# Substitutions in a nanobody against a rhodanese-related sulfurtransferase

The nanobody covered a patch of β-strands and adjoining loops on its target, a rhodanese-related sulfurtransferase from Bacteroidota. This surface mixed aromatic and aliphatic side chains with small polar residues, lysines and glutamates. All structures were modelled, and every verdict on binding is a prediction drawn from them, not a measurement.

Target sequence: MEIIKWLENWFSSHCNGDWEHENPLIIQSTSNPGWSIIINLSETYLQDLNIEYFLIETSETEWYGYSIKNEQFKAAGDPTKLHFLLELFKKIVEDNS

Starting nanobody: EVQLVESGGGLVQPGGSLRLSCAASGFLSGFDVRIGWVRRAPGKGEELVAYIIPFFDTTDYADSVKGRFTISADISKNTAYLQMNSLRVEDTAVYYCAKGPLRKGGPFDHWGQGTLVTVSS

The two are predicted to dock like this:
């Protein structure tokens, strides 16, 4: 399944007329430059997962980091990491199901 | 263009407190930047006092200030703060707010004008 379609299905499976008002999914470009991603996990089976922040950088232009705290998946990466970060989220979901 | 403006410096006696503010004007996208306070005392080089990565809620401090200083940020106001408690004469310096990328050890790419803190009896 293509990652964007997978994300659509994941998000839509949690929508109930209320959850999506309190739990936006945010993807933004950043001035680093790069990408940031916030995915709210409240009322999902990941809501109690805790992963401490860490950053992996192999160069000034090759880096990413993520955390899961306070019922939120937060990730950031260089301009080439958007697809990778979404696949990372998918893997976390699948590994904890 | 991002501009950083410090405030809150001044003269204080040893053991006192000050709160520095760093207001960012312009666009701060992503919230995944590193914001730091760097100080320069007369005749000394630069010392990174503290930094915060607001997006990941991550802070760190120089050993010289741990337990006395606290860095924080209010993303809704585009402002970072340095609460300085139990000030000592050796904390006297010009304090600069700076921002840069998340990269550990990476350079700060925007700097404020600095605010003077003088700790003297």
């Amino acid at each position: 399944m293509e990652i964007i379609k997978w994300l659509e299905n994941w998000f839509s499976s949690h929508c109930n007329g209320d959850w999506e008002h309190e739990n936006p999914l945010i993807i933004q470009s950043t001035s680093n430059p790069g990408w940031s991603i916030i995915i709210n996990l409240s009322e999902t089976y990941l809501q109690d997962l805790n992963i401490e922040y860490f950053l992996i950088e192999t160069s000034e232009t090759e880096w990413y980091g993520y955390s899961i705290k306070n019922e939120q998946f937060k990730a950031a990466g260089d301009p080439t990491k958007l697809h990778f970060l979404l696949e990372l989220f998918k893997k976390i979901v699948e590994d904890n199901s | 263009e991002v501009q950083l403006v410090e405030s809150g410096g001044g003269l204080v006696q040893p053991g006192g407190s000050l709160r520095l503010s760093c207001a960012a004007s312009g666009f701060l996208s992503g919230f995944d930047v590193r914001i730091g306070w760097v100080r320069r005392a007369p005749g000394k080089g630069e010392e990174l006092v503290a930094y915060i990565i607001p997006f990941f809620d991550t802070t760190d401090y120089a050993d010289s200030v741990k337990g006395r200083f606290t860095i924080s940020a209010d993303i809704s106001k585009n402002t970072a703060y340095l609460q300085m408690n139990s000030l000592r004469v050796e904390d006297t310096a010009v304090y600069y707010c700076a921002k840069g990328p998340l990269r550990k050890g990476g350079p700060f790419d925007h700097w404020g004008q600095g605010t003077l803190v003088t700790v003297s009896s």

Numbering is sequential along each chain, not by an antibody scheme. Initially, the binder's CDR1 lay against target Thr30 and Asn32, CDR2 against Tyr53 and neighbouring strands, and CDR3 against Glu57, Glu60 and Trp63. Each mutant was made from, and compared with, the best design so far, called the baseline.

1. Ser29Glu+Phe55Val was predicted to destabilize the complex. In CDR2, Phe55 had rested against target Ser36, Ile38 and Lys74, whereas Ser29 in CDR1 had no consistent partner. The mutant could not be placed reliably. Loss of the ring was a plausible cause, although the substitutions were not separated.

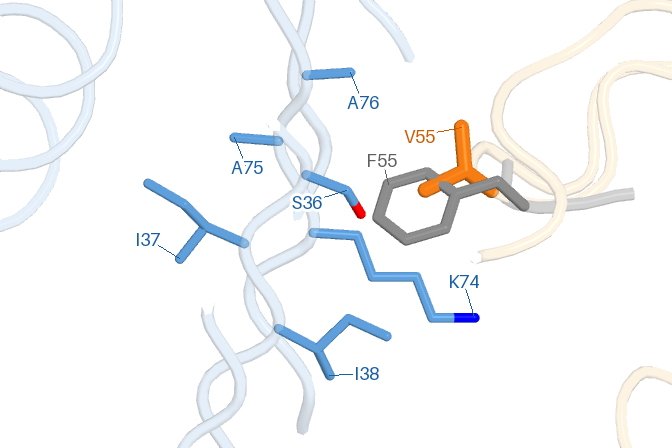
Phe55Val is shown near target Ser36, Ile38 and Lys74, with the old side chain gray, the new one orange and target residues blue. Dashes in these pictures mark polar contacts in a single prediction; the description keeps to bonds found in a majority of the models.

2. Phe56Asp+Thr58Val, both in CDR2, was predicted to be deleterious. Phe56 had nestled among target Tyr53, Gly65, Tyr66, Lys74, Ala75 and Ala76, while Thr58 leaned on Tyr53. No dependable model emerged, but burying a carboxylate in the ring's place would probably be costly.

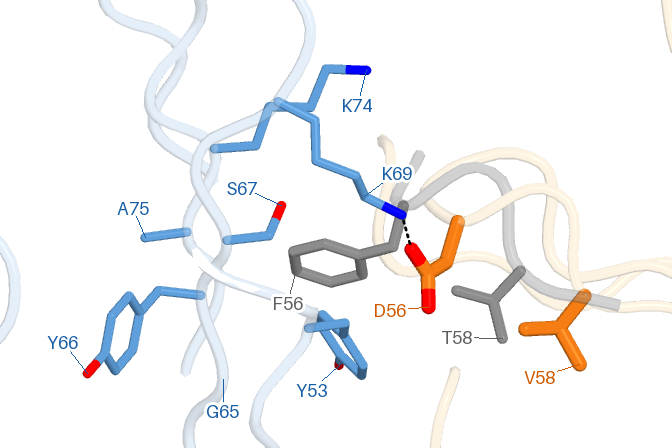
Phe56Asp+Thr58Val is shown beside target Tyr53, Tyr66 and Lys74.

3. Ile53Thr was predicted to be neutral and was not kept. The smaller, more polar threonine lost this CDR2 position's contact with target Tyr53, suggesting that the contact contributed little.

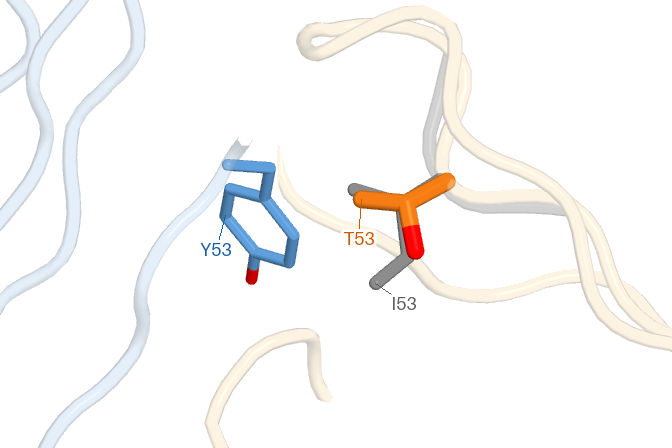
Binder Ile53Thr is shown with target Tyr53.

4. Thr58Val+Pro101Arg was predicted to stabilize the complex and became the baseline. Val58 still lay against target Tyr53, and Arg101 in CDR3 only grazed target Asn32, as proline had. A methyl in place of a hydroxyl might suit the tyrosine ring, but these unchanged contacts did not explain the gain.

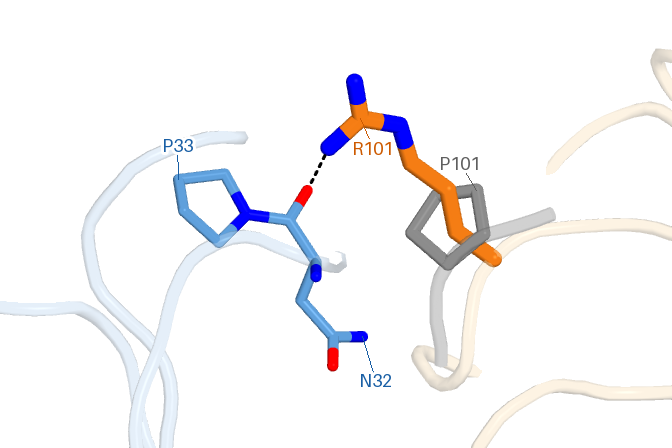
Pro101Arg appears near target Asn32 and Pro33.

5. Phe56Ile was predicted to be strongly deleterious. The ring that had occupied the site between target Tyr53, Gly65 and Ala75 was gone, and the binder's position became uncertain. Hydrophobicity alone was apparently insufficient, perhaps because a branched side chain cannot lie flat over such small residues.

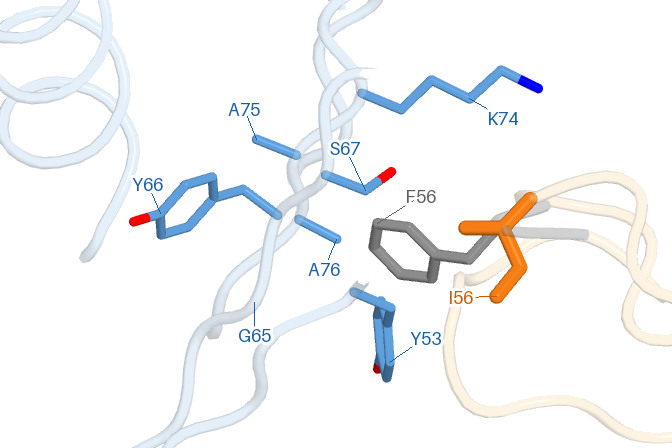
Phe56Ile is drawn among target Tyr53, Gly65 and Ala75.

6. A large destabilization was predicted for Arg103Tyr. This CDR3 arginine had formed salt bridges with target Glu57 and Glu60, which an uncharged phenol cannot reproduce. The mutant gave no trustworthy arrangement, consistent with a need for positive charge here.

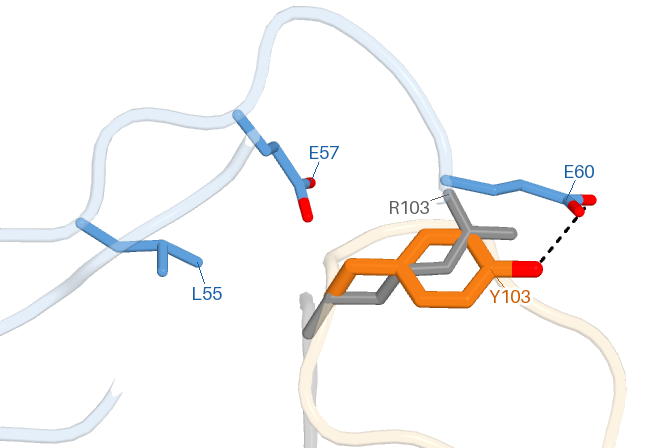
Arg103Tyr is shown with target Leu55, Glu57 and Glu60.

7. Ile53Leu+Lys104Arg left predicted stability about the same, so the baseline stood. Leu53 pressed against target Tyr53, which isoleucine had only brushed in this baseline. In CDR3, position 104 exchanged contact with that tyrosine for a hydrogen bond to the backbone of target Leu55, with no evident net benefit.

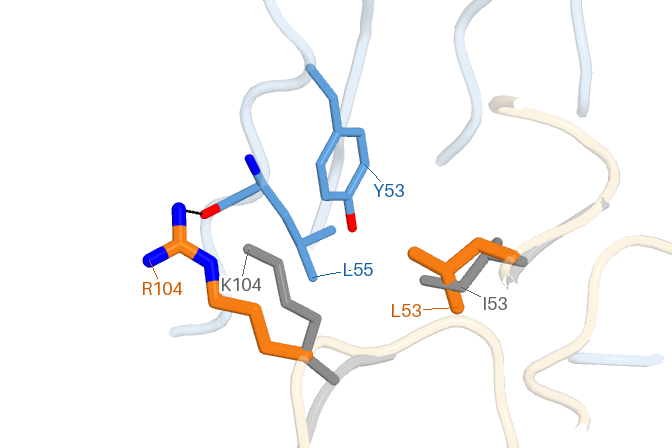
Ile53Leu+Lys104Arg appears beside target Tyr53 and Leu55.

8. Phe55Glu+Arg103His was predicted to destabilize the complex greatly. One substitution put a charge where a ring had covered target Ile38, and the other replaced the salt-bridge partner of target Glu57 and Glu60 with a shorter, mostly neutral residue. Either could explain why no convincing complex was obtained.

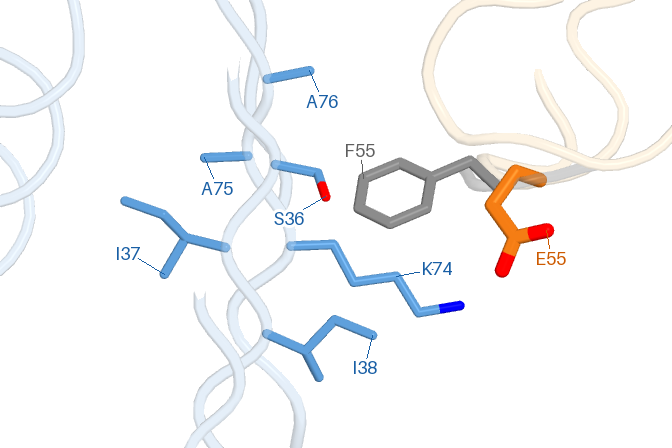
Phe55Glu is drawn near target Ser36, Ile38 and Lys74.

9. For Phe55Met+Phe56Tyr, the prediction was strongly deleterious, and the binding geometry was unresolved. Flexible methionine may have covered target Ile38 poorly, or the added hydroxyl may not have fitted the site around target Gly65 and Ala75. Even conservative replacements were costly in combination.

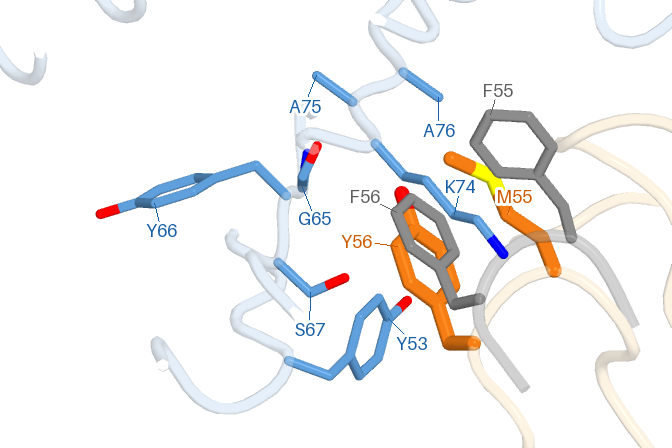
Phe55Met+Phe56Tyr is shown with target Tyr53, Gly65 and Lys74.

10. Asp57Arg+Leu102Gln was predicted to be highly destabilizing. Asp57 in CDR2 had formed a salt bridge with target Lys74, and Leu102 in CDR3 had rested on target Trp63. Without a reliable model, charge repulsion and lost nonpolar contact both remained possible causes.

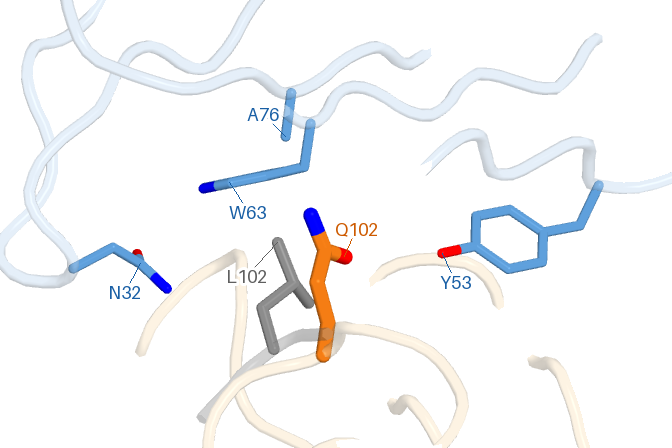
Leu102Gln appears near target Tyr53, Trp63 and Ala76.

11. Leu102Phe+Arg103Asn was predicted to be deleterious. Phe102 kept the contact with target Trp63 and also reached Leu55. Asn103 hydrogen-bonded to target Glu57, but the salt bridges to Glu57 and Glu60 disappeared. Losing the charge may have outweighed any benefit from the larger ring.

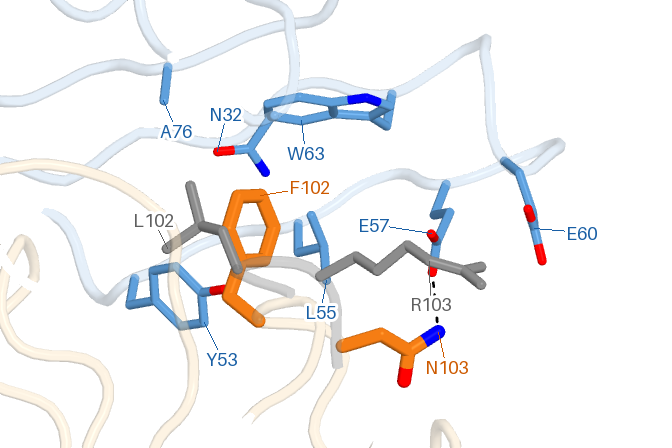
Leu102Phe+Arg103Asn is drawn with target Leu55, Glu57, Glu60 and Trp63.

12. Leu28Val+Phe108Tyr was predicted to be beneficial and was carried forward. Neither original residue had a steady partner; afterwards, Val28 in CDR1 skimmed target Ser31 and Tyr108 in CDR3 still had none. Binder Arg103 gained contact with target Leu55, so the effect may have been indirect, through loop positioning.

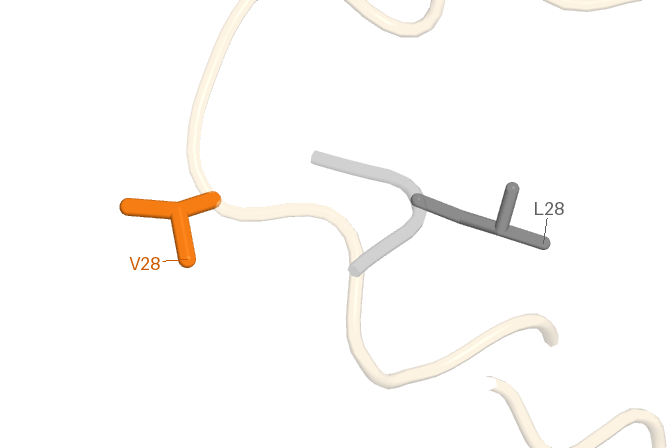
Leu28Val is shown with the old binder laid onto the new pose and no target residue close enough to draw.

13. Severe destabilization was predicted for Val33Leu+Phe55Trp. Val33 in CDR1 had scarcely met target Asn32, while Phe55 had fitted against target Ser36, Ile38, Lys74 and Ala75. Both substitutions added bulk, so crowding was plausible, but the model was too uncertain to show it.

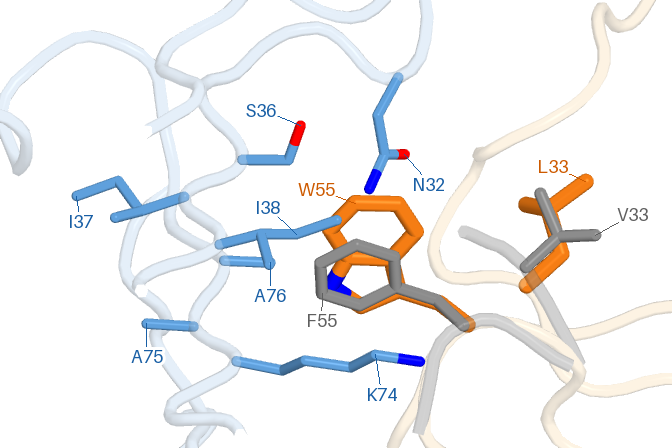
Val33Leu+Phe55Trp appears beside target Asn32, Ile38 and Lys74.

14. Asp32Leu was predicted to stabilize the complex greatly and became the baseline. This CDR1 residue kept its contact with target Thr30 and its backbone hydrogen bond to target Asn32, losing only the side-chain bond to that asparagine. Binder Arg101 also gained contact with target Glu57. Leucine probably suited the site because, unlike aspartate, it pays little penalty for leaving water.

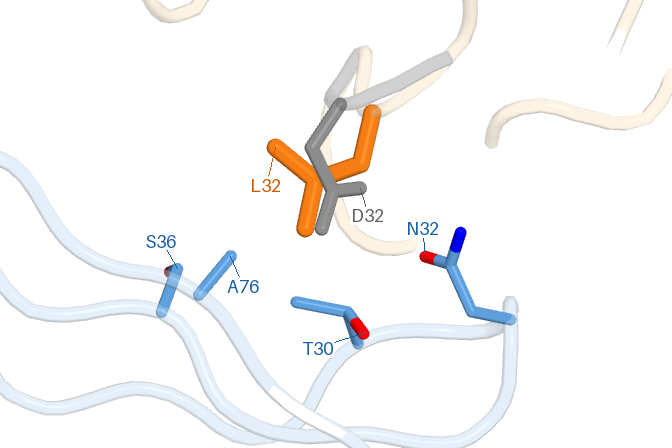
Asp32Leu is shown among target Thr30, Asn32, Ser36 and Ala76.

15. Phe55Trp+Phe56Met was predicted to be strongly deleterious. The paired phenylalanines had covered the strands bearing target Ile38, Tyr66 and Lys74, and their replacements yielded no credible placement. Extra bulk at binder position 55, loss of the ring at 56, or both may have spoiled the fit.

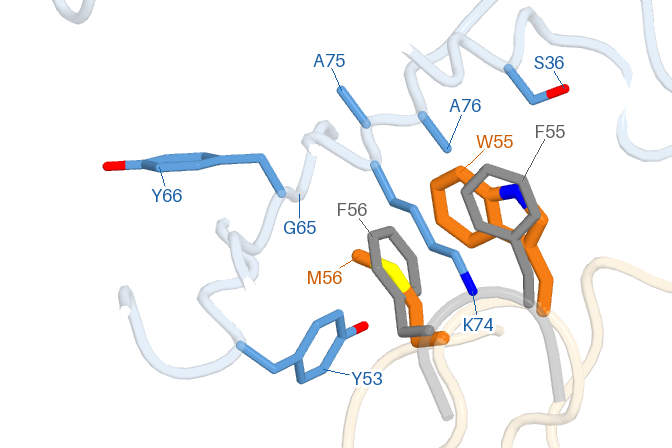
Phe55Trp+Phe56Met is drawn near target Ser36, Tyr53, Tyr66 and Lys74.

16. Phe55Ala alone brought a large predicted destabilization. Its backbone hydrogen bond to target Lys74 survived, but the packing against target Ser36, Ile38 and Lys74 vanished. A regained backbone bond from binder Phe56 to target Lys69 did not compensate, implying that the ring supplied much of this position's value.

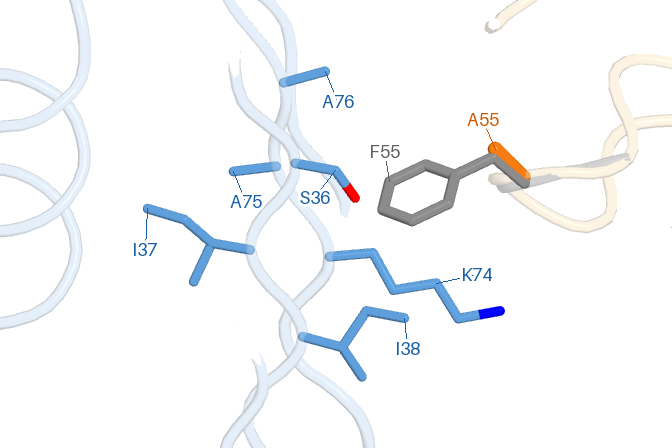
Phe55Ala appears with target Ser36, Ile38 and Lys74.

17. Leu102Val+Arg103His was predicted to be highly deleterious. Val102 still touched target Trp63 but no longer reached Leu55, and His103 made a hydrogen bond to target Glu57 in place of a salt bridge. Binder Arg101 also lost its packing against that glutamate. Reduced reach and charge could both have contributed.

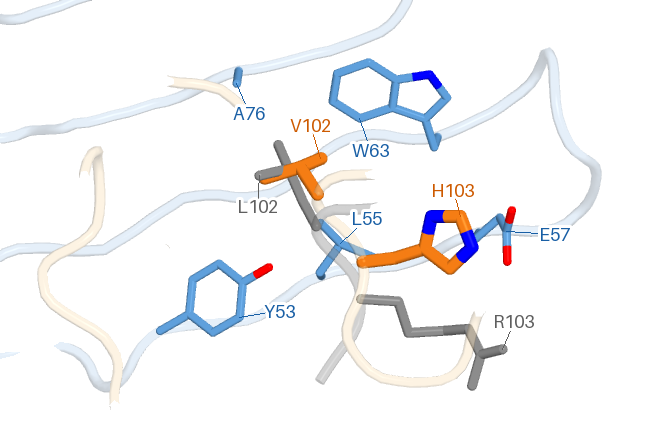
Leu102Val+Arg103His is shown beside target Leu55, Glu57 and Trp63.

18. The double reversion Leu32Asp+Arg101Pro was predicted to destabilize the complex sharply. In this baseline, Arg101 had formed a salt bridge with target Glu57 and a hydrogen bond to the Glu60 backbone; proline merely grazed target Asn32. Binder Leu102 and Lys104 also lost contacts with target Tyr53. Asp32 kept leucine's contacts, but mutant 14 suggested that it shared responsibility.

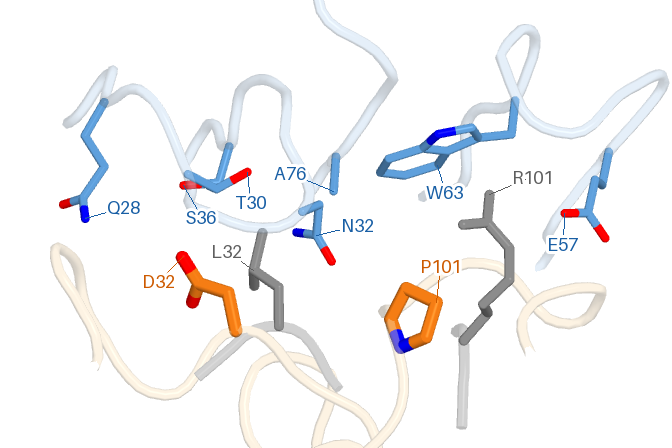
Leu32Asp+Arg101Pro is drawn with target Thr30, Asn32 and Glu57.

19. Ser29Gly was predicted to be neutral and was not adopted. Serine had lightly touched target Ser31, whereas the glycine backbone hydrogen-bonded to target Ser36, and binder Val28 gained backbone bonds to Ser31. Greater loop flexibility may have offset these additions.

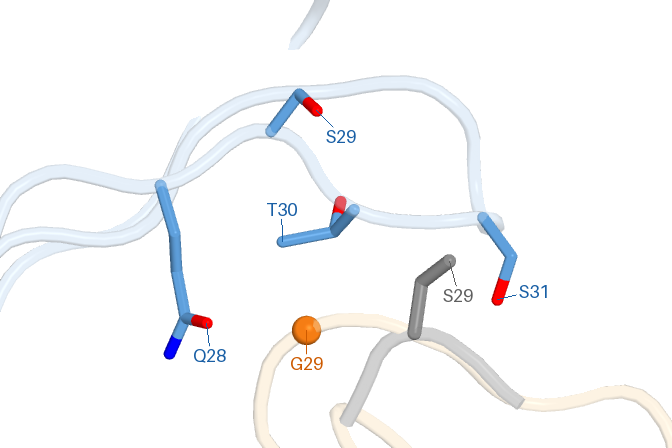
Binder Ser29Gly appears near target Gln28, Ser29, Thr30 and Ser31.

The best design was mutant 14, which carried Leu28Val+Asp32Leu+Thr58Val+Pro101Arg+Phe108Tyr. Its interface was modelled with confidence, and its complex was predicted to be far more stable than the starting one.

Final nanobody: EVQLVESGGGLVQPGGSLRLSCAASGFVSGFLVRIGWVRRAPGKGEELVAYIIPFFDVTDYADSVKGRFTISADISKNTAYLQMNSLRVEDTAVYYCAKGRLRKGGPYDHWGQGTLVTVSS

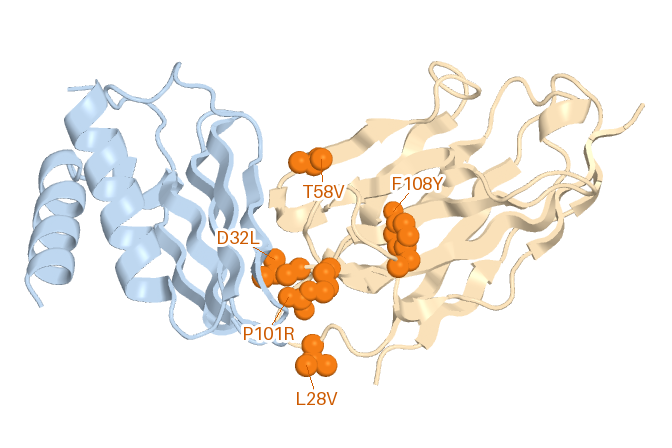
The final complex is shown with the target pale blue, the binder pale orange and side chains that differ from the start as orange spheres.

Against this target, the predictions favored a nonpolar core bordered by complementary charges. Binder Phe55 covered target Ile38, and Phe56 lay between target Tyr53 and the small strand residues. Leucine was preferred to aspartate at binder position 32, beside target Thr30, while Leu102 met target Leu55 and Trp63. Binder Arg101 and Arg103 paired with target Glu57, and Asp57 with target Lys74, although positions 57, 101 and 102 were never varied alone. Binder Val28, Val58 and Tyr108 likewise entered only through double substitutions, and positions 29 and 53 tolerated the changes tried. The predictions disfavored every mutant that replaced Phe55 or Phe56, even with another aromatic or hydrophobic residue, and every one that gave up the long, positive side chain of Arg103.